Researcher: The target is the bacterial large ribosomal subunit protein bL17.

Target sequence: MEHHKKFRKFGRTADYRKAFVWNLTRSLLLHGRIKTTATRAKEIRSFAEKMITRAKRDTLANRRLMLEKFDAKTVKKLFSEIAPLYKERPGGYTRILKWGNRKNDAAAVSIIELVK

Starting minibinder sequence: DEDEMSEEELQEMFQDMYEQFVIAVETGDPDEMAEMILDFLDEDDLEEFMYMMMNEDDGENFAAFMAIYNQ

Here is the predicted structure of the unmutated complex.
């Protein structure tokens, strides 16, 4: 029995990176704002805005697509609460605000939030 | 599968995750954020994440996380 087995949930590869970004996207949708690195904020914006645009069309196919990425609670909020807020807006559902640098590693940090 | 994360990149991700928890303690629901972290990290990464948290200047956030973890 070896401690170095390949049974990690994601491994430390591109999939792990993407899974973390998807978890942050979920947090943005559930809470309306998050604070993360500037680089991640831009990627989260891309994912979140694509998901909101698709969720404006509330169909079984679109709900199934979202369930591949998010849990049922998040999908319900996306279709029932978030997407309707932006029905009349073609895009630009989020904004990114510069925050400064993190104390521990000096990373450039931004806030990303849903636009009201 | 394409590029493996360096240890530096992994530690940066842990710092970002810690920041999310700190915000949740200050403004919202730390239970929900802690649950996300516990579900995301495997045991080895969680141990490393908690070790990083212990070395942060503010022990309040570590204590809050441990209270949830030990529930």
């Amino acid at each position: 029995m070896e401690h170095h087995k390949k049974f990690r949930k994601f491994g430390r590869t591109a999939d792990y990176r993407k899974a973390f970004v998807w978890n942050l996207t979920r947090s943005l949708l559930l809470h309306g704002r998050i604070k993360t690195t500037a680089t991640r904020a831009k990627e989260i914006r891309s994912f979140a805005e694509k998901m909101i645009t698709r969720a404006k069309r509330d169909t079984l196919a679109n709900r199934r697509l979202m369930l591949e990425k998010f849990d049922a609670k998040t999908v319900k909020k996306l279709f029932s609460e978030i997407a309707p807020l932006y029905k009349e807006r073609p895009g630009g559902y989020t904004r990114i605000l510069k925050w400064g640098n993190r104390k521990n590693d000096a990373a450039a940090v931004s806030i990303i939030e849903l636009v009201k | 599968d394409e590029d493996e994360m360096s240890e530096e990149e992994l530690q940066e991700m842990f710092q970002d995750m810690y920041e999310q928890f700190v915000i949740a303690v200050e403004t919202g629901d730390p239970d929900e954020m802690a649950e996300m972290i516990l579900d995301f990290l495997d045991e080895d990464d969680l141990e490393e994440f908690m070790y990083m948290m212990m070395n942060e200047d503010d022990g309040e956030n570590f204590a809050a996380f441990m209270a949830i973890y030990n529930q």

Modeller: All structures and outcomes here are computed predictions, judged at the binding interface, rather than measurements.

Researcher: The first mutant changes the binder from E to H at position 32 and D to P at 42. What happens?

Modeller: The modelled interaction gets stronger. In helix 2, H32 gives up the glutamate's salt bridge to target K73 but lies against target L30 as well as H31. Loop residue D42 has no steady partner, whereas proline rests on target R8 and Y16. Either edit could be responsible, and both enter the working design.

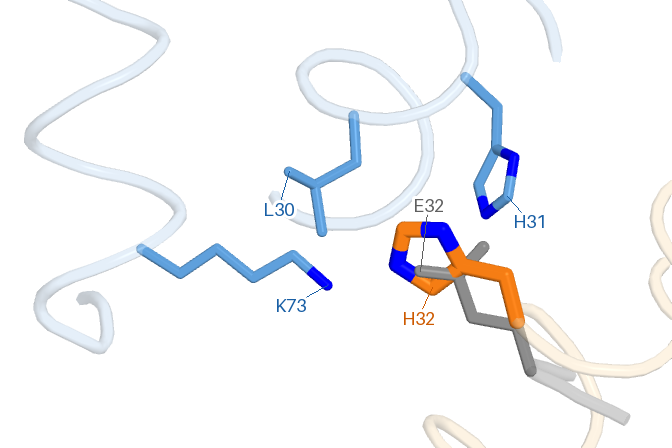
E to H at position 32, with the old side chain gray, the new one orange, and target L30, H31 and K73 blue. Throughout, dashed lines are the polar contacts of just the one model drawn; only those that persist from model to model count as bonds in the text.

Researcher: What about E to S at position 4 with E to D at 56?

Modeller: Predicted affinity is about the same. Either residue at loop position 4 only grazes target R12, T13 and R17, and shortening E56 in helix 3 removes a faint contact with target N104. Neither side chain seems to contribute much, and the working design stands.

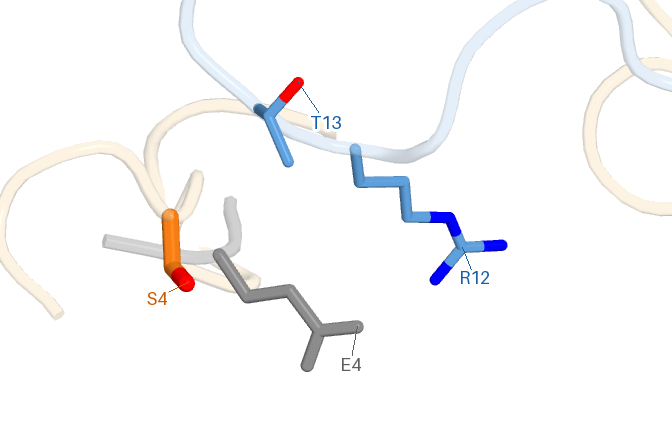
E to S at position 4, beside target R12 and T13.

Researcher: And Q to D at position 15?

Modeller: That is a far poorer predicted binder, so Q15 stays. From helix 1, glutamine leans on target R102, but the mutant cannot be placed reliably on the target. Aspartate may be too short, or its charge may sit badly near target D105.

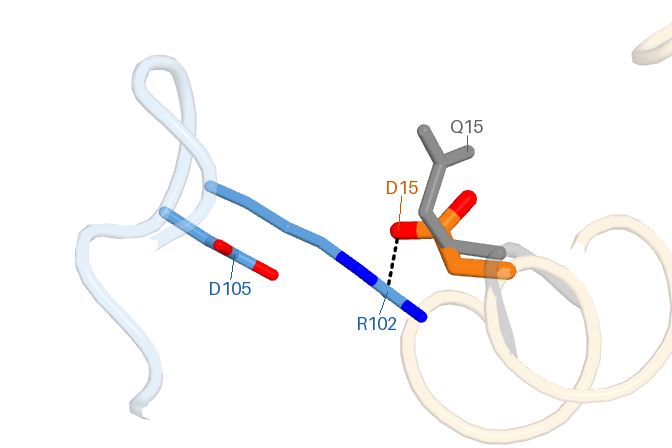
Q to D at position 15, with target R102 and D105.

Researcher: How about D to V at position 16 and M to N at 36?

Modeller: Predicted affinity is much lower, and neither edit is kept. Binder D16 touches target F20, hydrogen-bonds to T36 and forms salt bridges with R40 and R102. Binder M36, in helix 2, lies along target R26, S27 and L30. Valine cannot make aspartate's polar bonds, a plausible cause, but no trustworthy complex emerges and the asparagine may also matter.

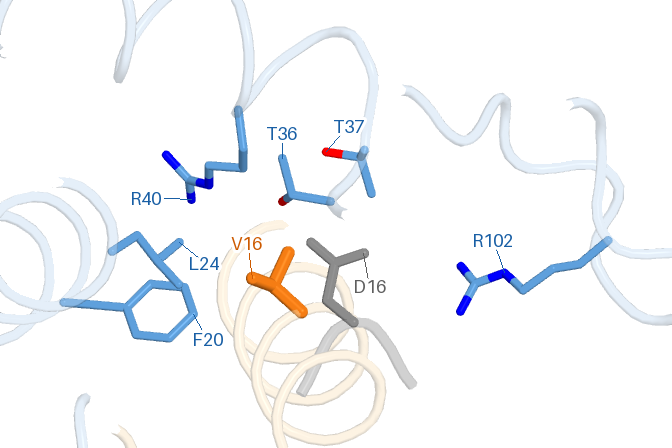
D to V at position 16, among target F20, T36, R40 and R102.

Researcher: What comes of L to K at position 10 with Q to Y at 20?

Modeller: The modelled interaction gets far weaker, leaving the binding arrangement uncertain. In the working design, which is retained, L10 contacts target R12, while Q20 fits against target L24 and I34 and hydrogen-bonds to the K35 backbone. Lysine might repel the arginine, or a rigid tyrosine ring might crowd this face of helix 1.

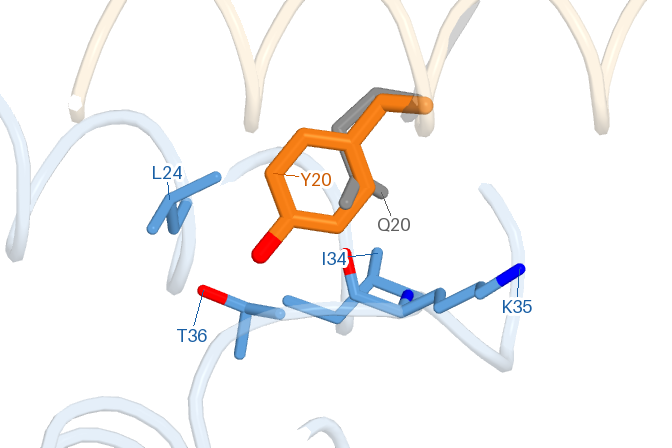
Q to Y at position 20, with the mutant laid onto the earlier design's pose beside target L24, I34, K35 and T36.

Researcher: And M to W at position 13 with Q to R at 20?

Modeller: This mutant is a much poorer predicted binder and is set aside. Binder M13 nestles against target Y16 and F20, where tryptophan may be too large. Arginine would bring a charge toward the target's hydrophobic L24 and I34. With no dependable placement for the mutant, both explanations are inferences.

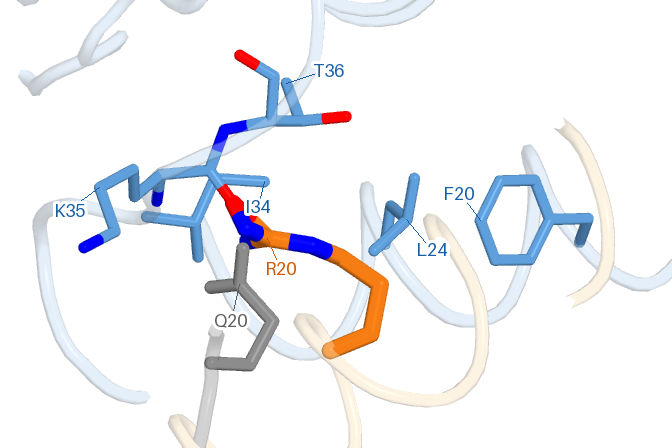
Q to R at position 20, near target F20, L24, I34 and K35.

Researcher: What about M to R at position 33 and L to N at 41?

Modeller: Predicted affinity is far lower, so the working design is unchanged. Binder M33 in helix 2 rests on target H31, while loop residue L41 only brushes target K6 and Y16. The mutant's contacts are too uncertain to read, though another positive charge could be unwelcome on such a basic target.

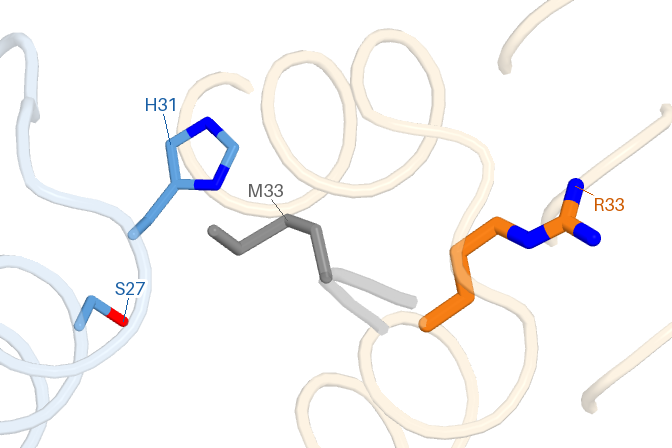
M to R at position 33, beside target S27 and H31.

Researcher: And M to E at position 33 alone?

Modeller: The modelled interaction gets much stronger. Where methionine simply touches target H31, glutamate hydrogen-bonds to it and adds a salt bridge with target R26. Elsewhere, binder E12 trades target R102 for T37 and A107. Charge pairing probably explains the gain, which also fits the result with arginine here. E33 joins the working design.

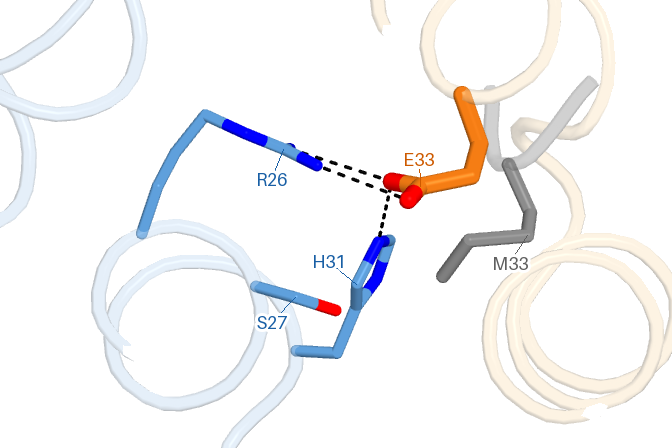
M to E at position 33, with target R26, S27 and H31.

Researcher: What follows from D to Q at position 3 with E to N at 56?

Modeller: Predicted affinity hardly moves, and neither edit is adopted. Loop position 3 bonds to target R17 through its own backbone, which either residue can supply. Position 56 swaps a hydrogen bond with target N104 for simple contact, at no evident cost.

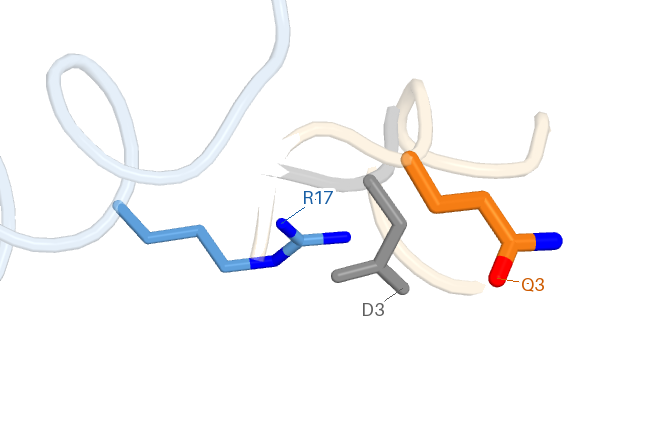
D to Q at position 3, next to target R17.

Researcher: How about L to Q at position 10 and I to E at 23?

Modeller: It is a poorer predicted binder and is dropped. In helix 1, L10 lies against target R12, and I23 against target H31 and I34. Glutamine scarcely reaches R12, and glutamate only skims target R33. Lost nonpolar contact is a likely cause, suggesting that negative charge does not help everywhere on this target.

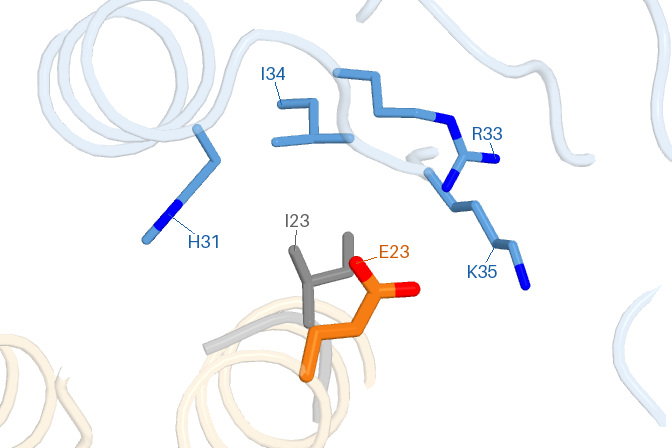
I to E at position 23, among target H31, R33, I34 and K35.

Researcher: And E to W at position 19 with M to F at 52?

Modeller: Predicted affinity is higher. In helix 1, W19 gives up a salt bridge to target R102 but keeps contact with target K35, whose long hydrocarbon stem may suit a broad ring. Position 52, in helix 3, has no lasting target contact before or after. That points toward tryptophan without isolating it, and the working design takes both edits.

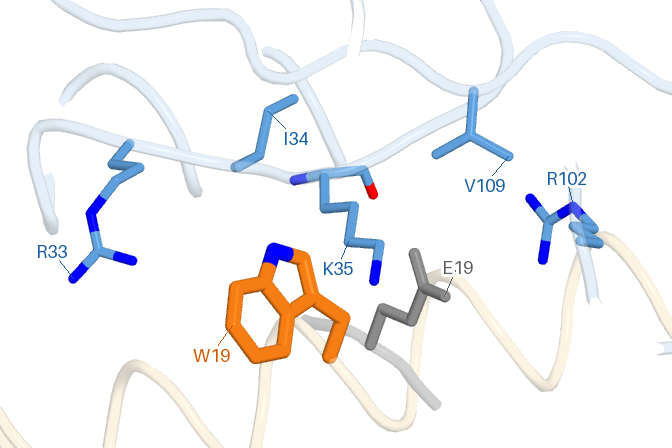
E to W at position 19, with target K35, R102 and V109.

Researcher: What about D to E at position 16 and Q to M at 20?

Modeller: This is a better predicted binder, and both edits carry forward. E16 preserves the hydrogen bond to target T36 and the salt bridge to R40, and now also lies against that arginine. M20 meets target L24 and S27, as Q20 does by this stage. The longer acid may reach better, or flexible, nonpolar methionine may suit L24 in a way tyrosine and arginine do not.

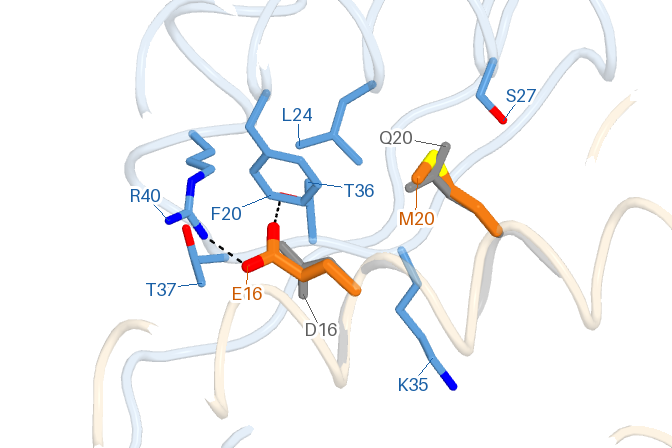
D to E at position 16 and Q to M at 20, among target F20, L24, S27, T36 and R40.

Researcher: What happens with F to L at position 40 and D to Y at 44?

Modeller: The modelled interaction gets much weaker, so both are discarded. In helix 2, leucine keeps phenylalanine's contacts with target Y16, A19 and F20 and adds N23. In helix 3, tyrosine forfeits aspartate's salt bridges to target R8 and R12, hardly reaching R8. The lost charge pairing looks the likelier cause, although losing the aromatic ring at 40 could contribute.

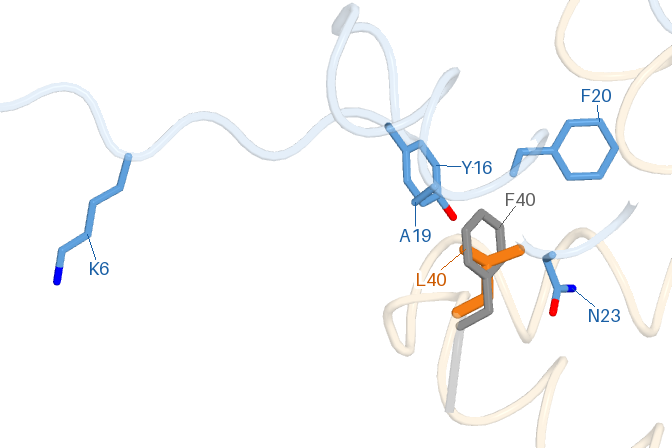
F to L at position 40, beside target Y16, A19, F20 and N23.

Researcher: And M to Q at position 36?

Modeller: Predicted affinity is essentially level. Glutamine meets target R26 and D71 just as methionine now does, so this polar patch seems to accept either. The working design keeps M36.

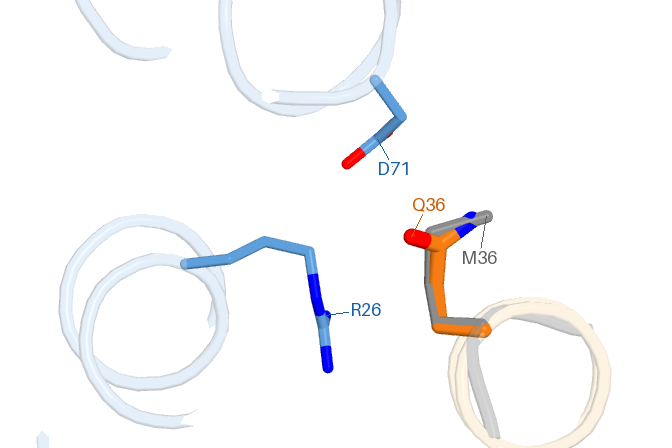
M to Q at position 36, with target R26 and D71.

Researcher: How about M to L at position 17?

Modeller: The modelled interaction is about as strong as before. Both residues reach from helix 1 to target F20, suggesting that either hydrophobic side chain serves. M17 stays.

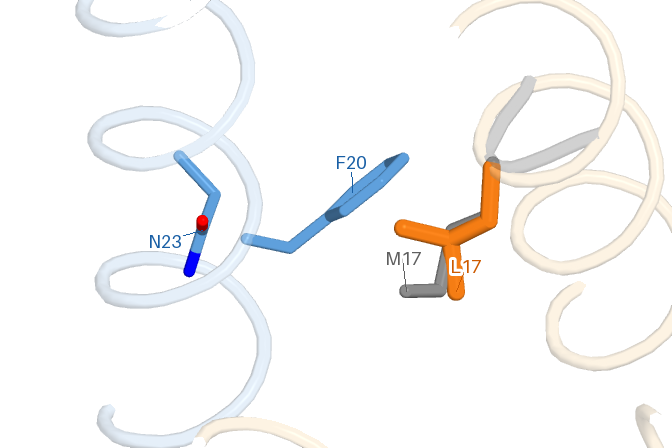
M to L at position 17, near target F20 and N23.

Researcher: And M to Q at position 36 together with A to E at 63?

Modeller: It is a comparable predicted binder, and neither edit is retained. Q36 again touches target R26 and D71, while position 63 in helix 4 has no regular target partner as either residue.

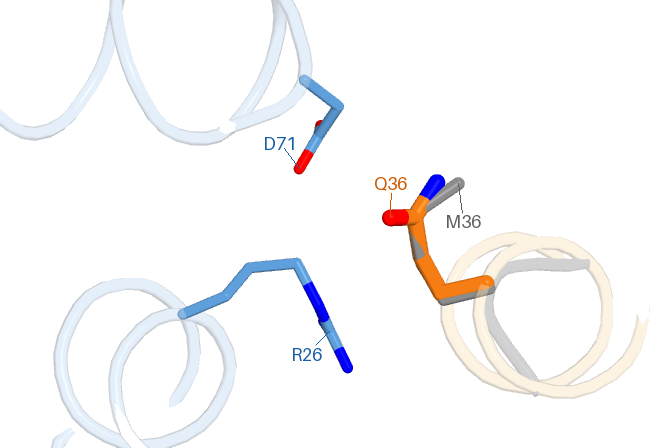
M to Q at position 36 in the paired mutant, beside target R26 and D71.

Researcher: Which design is best overall?

Modeller: The working design, a far better predicted binder than the start. It carries D to E at position 16, E to W at 19, Q to M at 20, E to H at 32, M to E at 33, D to P at 42 and M to F at 52.

Final sequence: DEDEMSEEELQEMFQEMYWMFVIAVETGDPDHEAEMILDFLPEDDLEEFMYFMMNEDDGENFAAFMAIYNQ

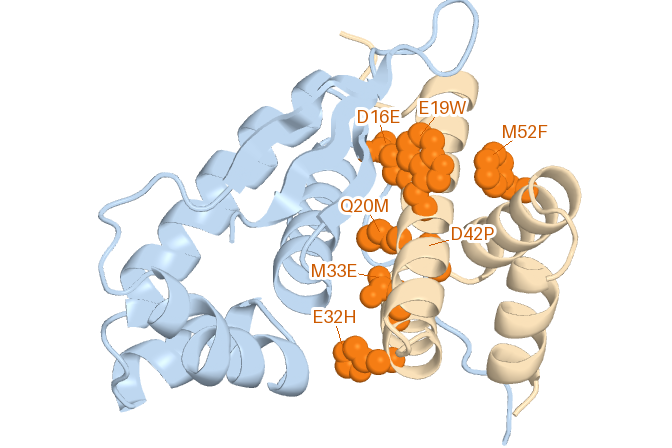
The whole final complex, with the target pale blue, the binder pale orange and side chains that differ from the start as orange spheres.

Researcher: What does this target want from a binder?

Modeller: The predictions favor a hydrophobic center bordered by acids that reach particular arginines. Binder M13, M17 and F40 cover the patch around target Y16 and F20. Binder M20 meets target L24, I23 meets target I34, W19 lies on target K35, and P42 rests on target R8 and Y16.

Among the acids, binder E33 pairing with target R26 has the clearest support, because that edit appears alone. The predictions also favor keeping E16 against target R40, and D44, D45 and E48 by the target's R8 and R12 loop. Position 17 tolerates leucine and 36 glutamine, while the edits at 3, 4, 56 and 63 make little difference.

They disfavor replacing Q15 with aspartate. Less certainly, since these edits come in pairs, they argue against removing the acid at 16 or 44, or placing tryptophan at 13, tyrosine or arginine at 20, arginine at 33, or polar residues at 10 and 23.